Fitting a minibinder to an isochorismatase family protein

The site on this isochorismatase family protein posed a problem in two kinds of chemistry. It offered a strand whose backbone amides and carbonyls needed well-aligned hydrogen-bond partners, and around it an uneven surface of greasy and polar groups that needed side chains of matching shape. A 93-residue minibinder had to satisfy both at once.

Target sequence: MREKNIDTVVITGYMTQMCCDTTARQAMHPGFSVEFISDATGTLQISNEAGTVTAEELHRAILVTQAMRFSKVLTTEQWIKDLV

Starting binder sequence: GEAEFFDIDGIRYLIIEIRGRLIIIFFDEAFPPPPPPDPGPPPAEREIMERNRRAVFRIIRALYGGRLPPEMISAIARAFGVTEEEFREYLRQ

Folding the sequences together gives this model.
């Protein structure tokens, strides 16, 4: 039941490539608009058998992917200015 | 706007509904859980988490203007692992 006609999901928190990314993609599929807040999400450097990516590289890669098809990517400042 | 906290399988998040938006704030990866720091190695990780926390707090302050109910202050502080006084101090800025 949608009492207030919610049409947009705003993603913040940790980690950019994990819960943030997964939830943003899941919300897009049923038709929500998704706003992914770039400076209110974040991640860590990850090293494993596939290699190492810095936190900055990983975060940017996820943001670029999100903006490609799933989300509008905004900073906190932009988001606050757009709040109506 | 209304806000509700959820703790499902150790994943903690806050959901705020305002102006047709559902704002989801994941507090940490929940993974890990833990706590304990070993202060030696991860200064960069700690700084990233602190920077992200500050950005999320800016959003909360913008939404509520620093006028959060006491029960929400307690829940947010607990979720981010800060004291209530630390969070209240932030809200006064």

All structures and binding effects described here came from computation, not measurement.

In the starting complex, the binder's third strand ran along target residues Thr8 to Tyr14, pairing backbone to backbone. The binder's first helix lay across the target loop from Asp39 to Leu44 and reached the target helix bearing Thr76, Trp79 and Ile80. At each step, a script made one or two replacements in the best binder so far, called the parent, and the result was compared with that parent.

The first step changed Phe26 to Pro and Met49 to Phe. Phe26 had formed backbone hydrogen bonds with target Thr12 and Tyr14 and touched Gly13, Cys19, Cys20 and Thr23, while Met49 had met target Tyr14 and Leu44. The pair was predicted to make the binder bind better, and this design became the parent. Pro26, which has no amide hydrogen to donate, lost the Thr12 bond but kept the Tyr14 bond and both target cysteines. Phe49 rested against target Tyr14, which also gained a contact from binder Phe27 and a backbone bond with binder Asp28. A closer fit around that tyrosine may explain the gain, though neither replacement was tested alone.

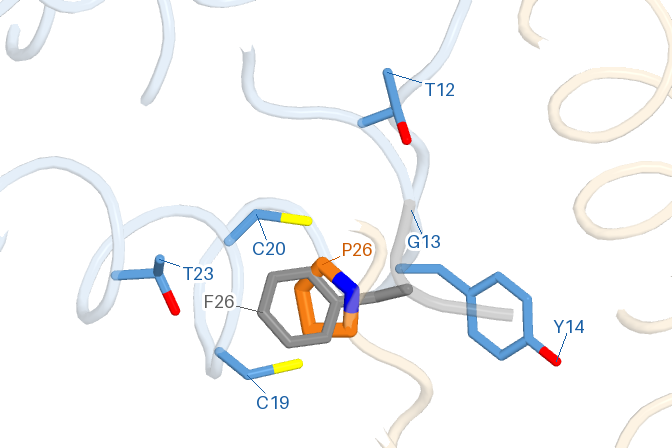
Phe26 to Pro beside target Thr12, Tyr14, Cys19 and Cys20, with the old side chain gray, the new one orange and target residues blue. The close-ups each come from a single predicted structure, whose polar contacts are dashed; the description keeps to bonds found in a majority of the models.

Next came Ile48 to Arg, in the first helix, where the isoleucine had nestled among target Tyr14, Gly42, Thr43 and Leu44. Following this replacement, the modelled complex was less stable, and the parent was kept. Arg48 reached target Ala55 instead, and binder Phe27 and Asp28 lost their hold on Tyr14. A long, charged side chain probably could not fill a niche suited to a compact hydrophobic one.

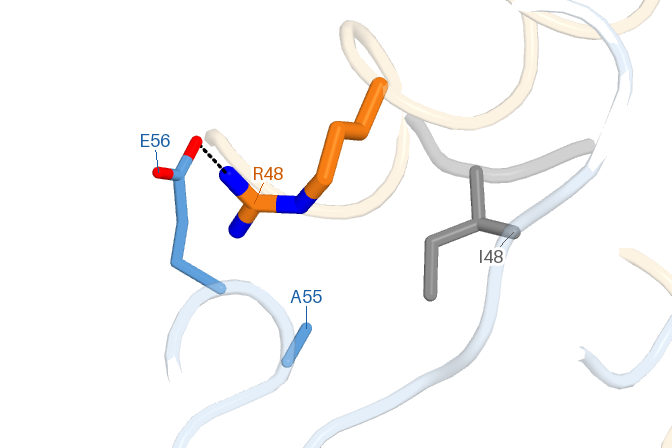
Ile48 to Arg near target Ala55 and Glu56, with the old binder laid onto the new pose.

The third step combined Arg21 to His with Ala55 to Tyr. Arg21, on the pairing strand, had touched target Thr8, Val10 and Trp79 and formed a salt bridge with Glu35; binder Ala55 had faced target Ala40 and Thr76. According to the model, the pair likely diminished binding, and it was dropped. His21 no longer reached Trp79 or Glu35. Tyr55 added target Asp39, but binder Ile48 slipped off Tyr14 and Thr43. The bulky ring may have displaced the helix, although the histidine could also have contributed.

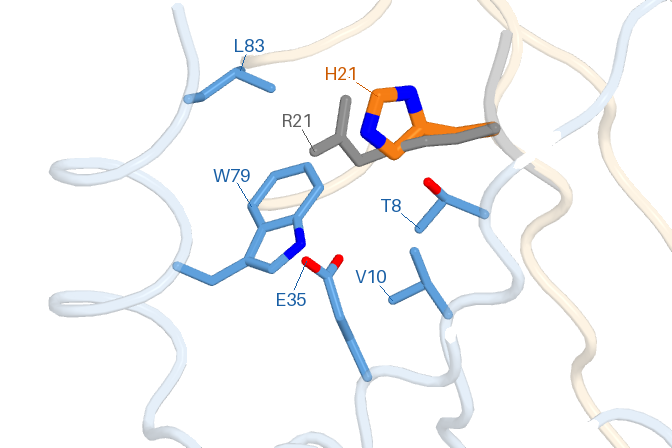
Arg21 to His among target Thr8, Val10, Glu35 and Trp79.

Step four tried Ile24 to Thr. Ile24 had bonded to the backbone of target Val10 and Thr12 while its side chain lay against Val9 and Thr23. The replacement tended to worsen predicted binding and was not kept. Thr24 added hydrogen bonding but lost Val9, and binder Pro26 and Phe27 came away from target Tyr14. The polar bonds apparently did not repay the lost hydrophobic fit.

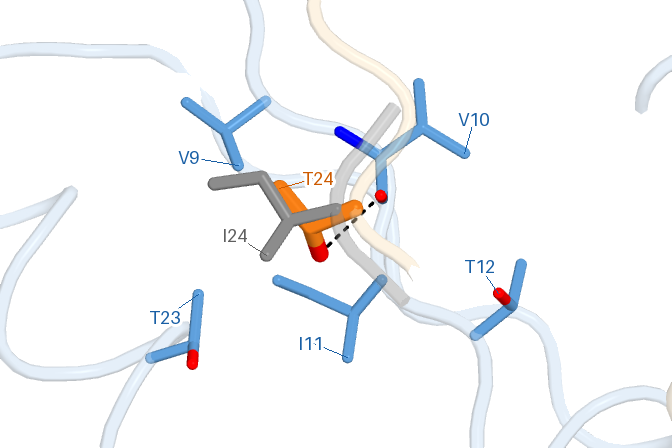
Ile24 to Thr beside target Val9, Val10, Thr12 and Thr23.

Step five paired Leu22 to Thr with Ala62 to Gln. Leu22 had covered target Met1 and Ile6 and bonded to the backbone of Thr8 and Val10, and Ala62 had sat against target Ile80. Together they made the binder bind far worse in the prediction, so the parent stood. Thr22 kept the backbone bonds but lost Met1, and Gln62 still touched Ile80. Further along the strand, contacts with target Tyr14 were lost. Both replacements put polar groups against greasy ones, so either could have been costly.

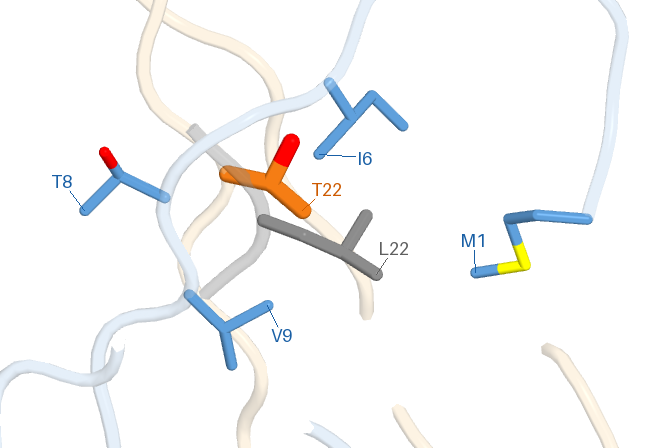
Leu22 to Thr near target Met1, Ile6, Thr8 and Val9.

Then came Phe27 to Tyr and Pro41 to Leu. Phe27 had leaned on target Tyr14, whereas Pro41, in a binder loop, had made no lasting contact. With these replacements the computed complex was less stable, and they were discarded. Neither new residue held steadily to the target, and binder Pro26 and Asp28 lost their backbone bonds with Tyr14. The added hydroxyl may have fitted poorly, but an indirect effect from the loop could not be excluded.

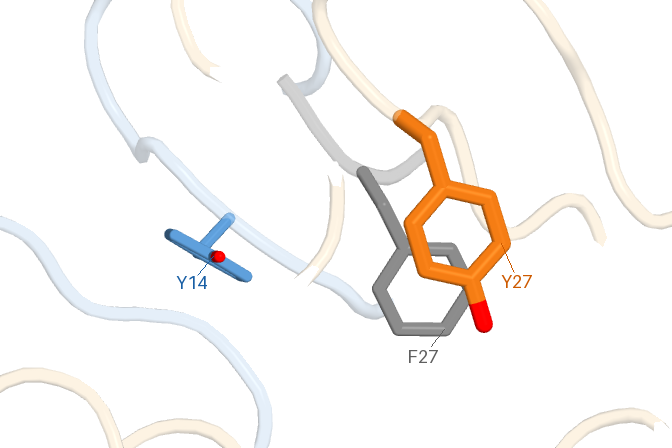
Phe27 to Tyr beside target Tyr14.

Step seven made Leu22 to Glu and Phe49 to Tyr, at residues that had touched target Met1 and Ile6, and target Tyr14, respectively. The model indicated that the pair likely diminished binding greatly, and the parent remained. Glu22 lost Met1, Tyr49 had no steady partner, and the backbone bond between binder Gly20 and target Asp7 disappeared. Burying a carboxylate or hydroxyl costs favorable contact with water, which may have hurt at either position.

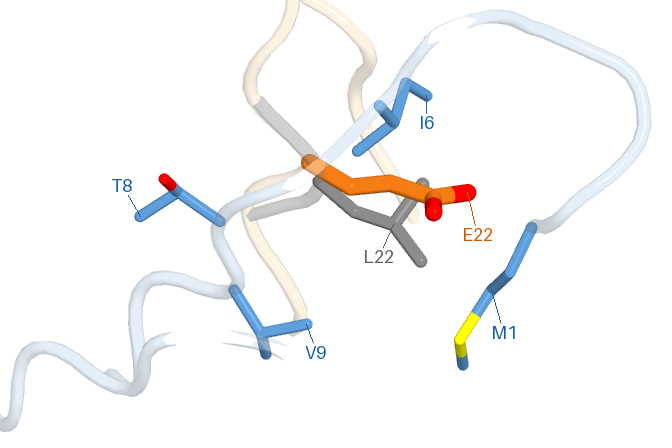
Leu22 to Glu near target Met1, Ile6, Thr8 and Val9.

Step eight took Ile24 to Leu and Phe31 to Trp. Ile24 had lain against target Val9 and Thr23, and Phe31, in the loop after the strand, against target Tyr14, Met15 and Leu44. This combination tended to worsen computed binding and was set aside. Leu24 lost Thr23, and Trp31 touched only Tyr14. Shape probably mattered here, since leucine lacks the beta branch that suits strands and tryptophan needs more room, but their effects were not separated.

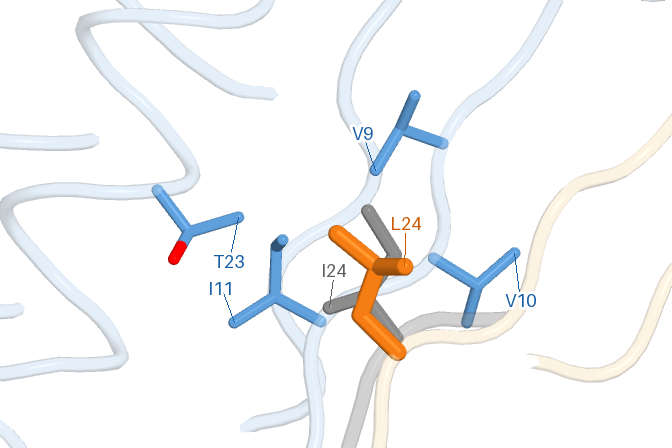
Ile24 to Leu beside target Val9, Val10, Ile11 and Thr23.

Step nine changed Arg58 to His and Ala62 to Leu. Arg58 had lain across target Thr76 and Ile80, and Ala62 had also met Ile80. The pair was predicted to make the binder bind far worse and was rejected. The model could not place this binder reliably, so there were no new contacts to interpret. Crowding against the target helix was one possible cause.

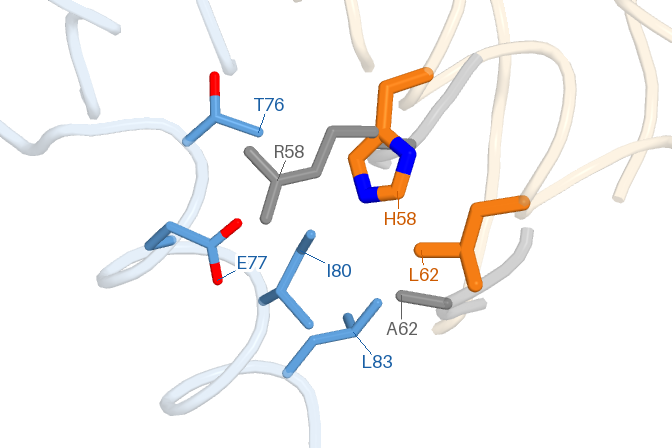
Arg58 to His and Ala62 to Leu, with target Thr76, Glu77, Ile80 and Leu83.

Step ten was Gly65 to Arg, at a loop position past the first helix that had no lasting contact with the target. Following this replacement, the predicted complex was more stable, and the design became the parent. Arg65 made no steady contact either. Elsewhere, binder Ile24 gained a hydrogen bond to target Thr12 and binder Arg51 one to the backbone of target Asp39, while the salt bridge from binder Arg21 to target Glu35 was lost. The contacts offered no direct explanation, though replacing a flexible glycine may have steadied the loop.

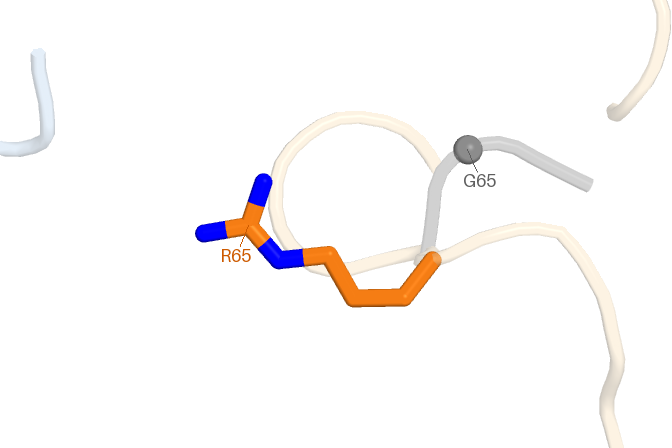
Gly65 to Arg, with the old binder laid onto the new pose and no target residue near enough to draw.

Step eleven returned to Leu22 to Thr, this time alone, with the leucine still covering target Met1 and Ile6. From what the model said, it likely diminished binding, and it was not kept. Thr22 preserved the strand pairing but touched neither side chain, and binder Gly20 lost its bond to target Asp7. Leucine's hydrophobic reach therefore seemed to help secure this end of the strand.

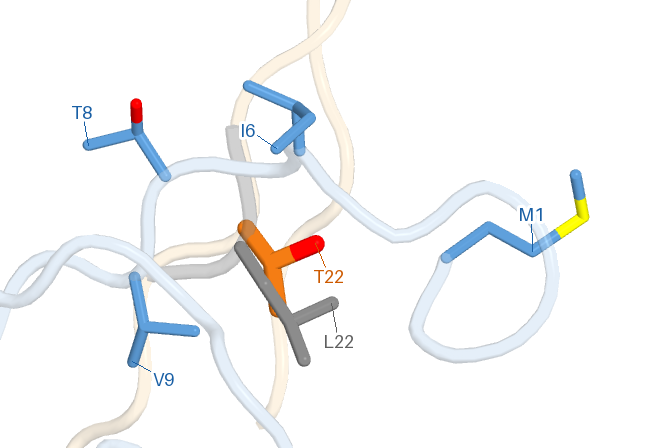
Leu22 to Thr, with target Met1, Ile6, Thr8 and Val9.

Step twelve tried Arg58 to Met, where the arginine had rested on target Thr76 and Ile80. This tended to leave predicted binding about where it was, so the parent stayed. Met58 touched the same residues, suggesting that a long, flexible chain served here with or without a charge.

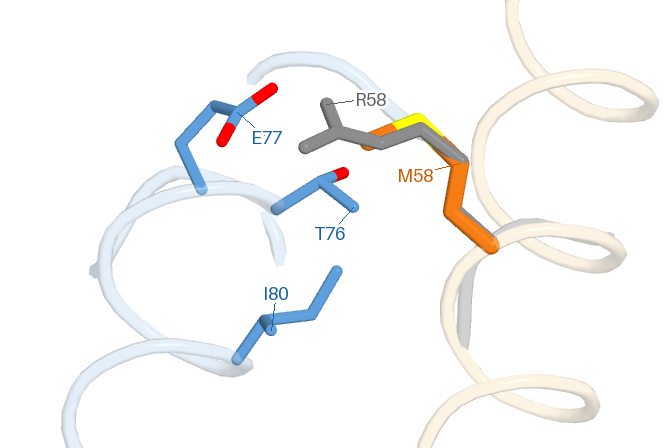
Arg58 to Met beside target Thr76, Glu77 and Ile80.

Step thirteen joined Arg51 to Gln with Arg58 to Lys. Arg51 had hydrogen-bonded to the backbone of target Asp39 and Thr41, and Arg58 had touched target Thr76 and Ile80. The binder was expected to bind about as before, and the parent was retained. Gln51 made the same bonds, as an amide donor can. Lys58 exchanged Ile80 for a salt bridge with target Glu77, which brought no evident net gain.

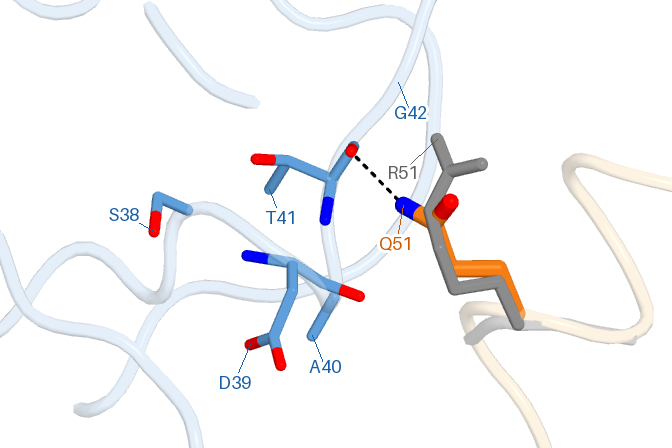
Arg51 to Gln beside target Asp39, Ala40 and Thr41.

Then came Tyr13 to Leu and Arg58 to Phe. Tyr13, on the binder's second strand, had only grazed target Cys19 and Thr23, while Arg58 had spanned target Thr76 and Ile80. The modelled complex was far less stable afterward, and the pair was dropped. Leu13 had no steady contact, and Phe58 kept both of arginine's partners. These small changes did not explain so large a loss; the tyrosine may have supported the binder's fold, or a rigid ring may have suited position 58 poorly.

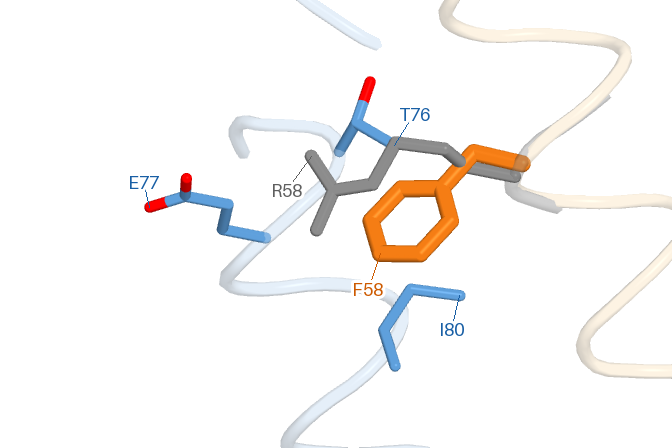
Arg58 to Phe beside target Thr76, Glu77 and Ile80.

Step fifteen made Ile11 to Leu, also on the second strand, where the isoleucine had touched target Cys19. By the model's account, this likely diminished binding, and the parent was unchanged. Leu11 still met Cys19, but binder Pro26 lost target Cys20 and its bond to Tyr14. Moving the branch point may have nudged the neighboring strand out of place.

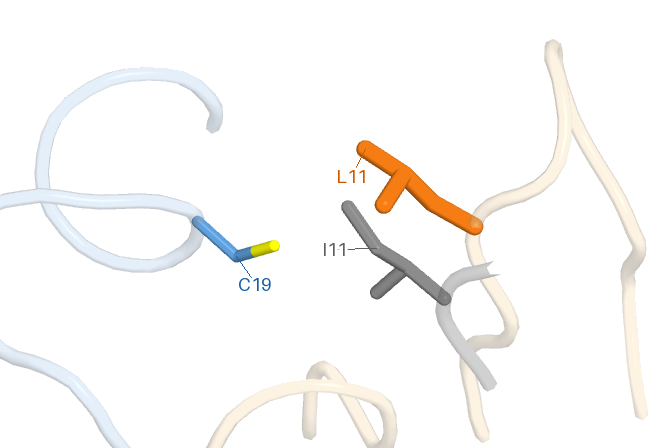
Ile11 to Leu beside target Cys19.

Step sixteen combined Ala55 to Val with Arg58 to Lys. Binder Ala55 had faced target Ala40 and Thr76, and Arg58 target Thr76 and Ile80. The pair tended to worsen predicted binding severely and was discarded. Val55 added target Asp39, Lys58 touched only Thr76, and binder Ile24 lost a hydrogen bond to target Thr12. Because Lys58 had been tolerated alongside Gln51, suspicion fell on valine, which is bulkier than alanine and less comfortable in a helix, though it was not tested alone.

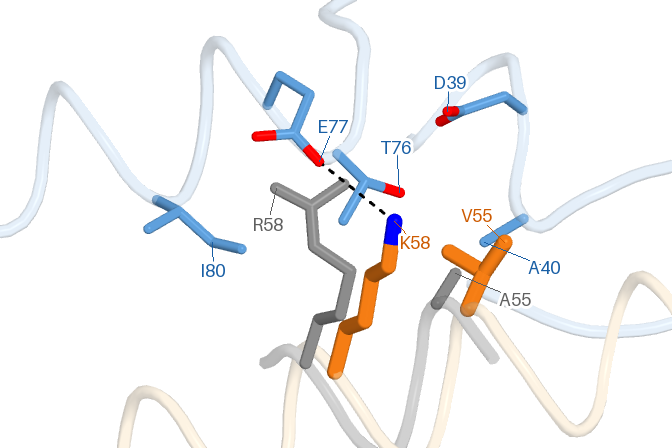
Ala55 to Val and Arg58 to Lys, with target Asp39, Ala40, Thr76 and Ile80.

Step seventeen changed Arg21 to Leu and Ile23 to Leu. Arg21 had touched target Thr8 and Trp79, and Ile23 target Val10. In the prediction the binder bound about the same, so the parent stayed. Both leucines met Val10, and Leu21 kept Trp79, although hydrogen bonds to target Asp7 and Thr12 were lost nearby. Nonpolar contact seemed sufficient on this face of the strand.

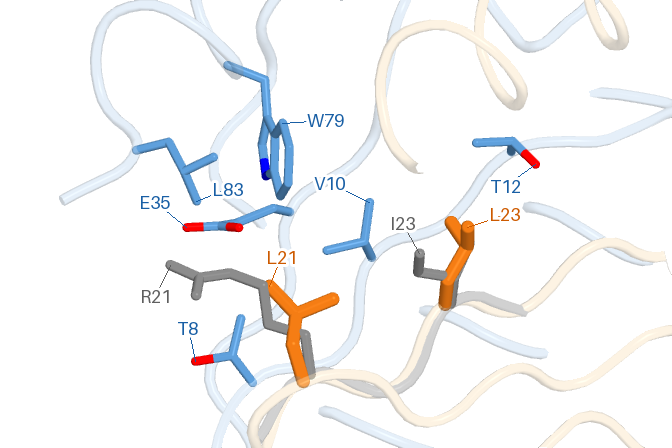
Arg21 to Leu and Ile23 to Leu, with target Thr8, Val10 and Trp79.

Step eighteen brought Asn52 to Thr and Ala75 to Leu. Asn52 had hydrogen-bonded to target Thr12 and the backbone of Ala40, while Ala75, in the binder's second helix, had made no lasting contact. Following these replacements, the computed complex was more stable, and both were kept. Thr52 retained only the Ala40 bond, Leu75 made no steady target contact, and binder Tyr13 settled against target Cys19. A snugger threonine or better packing within the binder might have been responsible, but the contacts did not settle which.

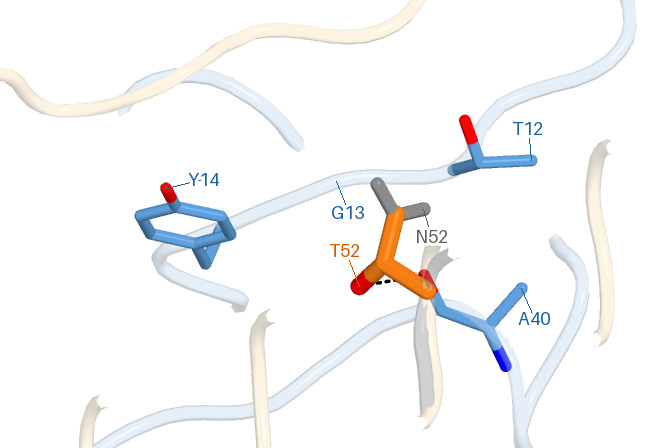
Asn52 to Thr beside target Thr12, Gly13, Tyr14 and Ala40.

That design was the best overall, carrying Phe26 to Pro, Met49 to Phe, Asn52 to Thr, Gly65 to Arg and Ala75 to Leu. It was predicted to bind far better than the starting design, and its interface was modelled with confidence.

Final binder sequence: GEAEFFDIDGIRYLIIEIRGRLIIIPFDEAFPPPPPPDPGPPPAEREIFERTRRAVFRIIRALYRGRLPPEMISLIARAFGVTEEEFREYLRQ

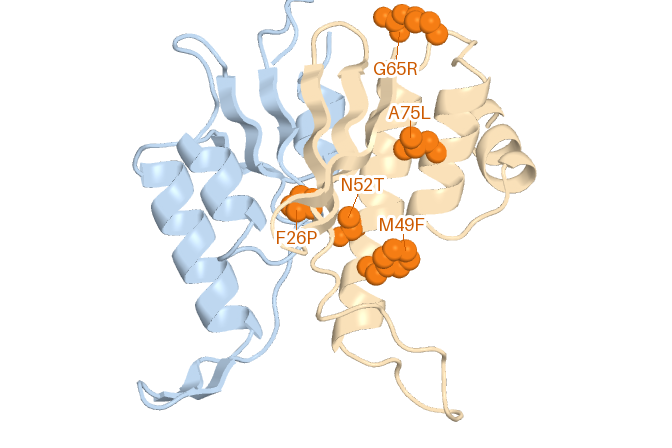
The whole final complex, with the target pale blue, the binder pale orange and side chains that differ from the start as orange spheres.

For this target, the predictions favored a binder strand paired with the backbone from Asp7 to Tyr14 and secured by well-shaped hydrophobic side chains: binder Leu22 over target Met1 and Ile6, binder Ile24 against target Val9 and Thr23, and binder Ile11 and Pro26 at target Cys19. They also favored surrounding target Tyr14 with binder Phe27, Ile48 and Phe49, backed by a backbone bond from binder Asp28, with binder Phe31 covering target Met15 and Leu44.

Along the binder's helix, the preferred designs had hydrogen-bond donors at positions 51 and 52 for the target backbone from Asp39 to Thr41, and a long, flexible side chain at 58. Binder Ile59 and Leu63 covered target Trp79 and were never varied. Alanine looked safest at 55 and 62, although larger residues there were tried only in pairs. Positive charge appeared dispensable at binder positions 21, 51 and 58. The predictions argued against polar or charged groups at 22, 24 and 48, against assuming that leucine can stand in for isoleucine, and against changes that loosen the fit around target Tyr14.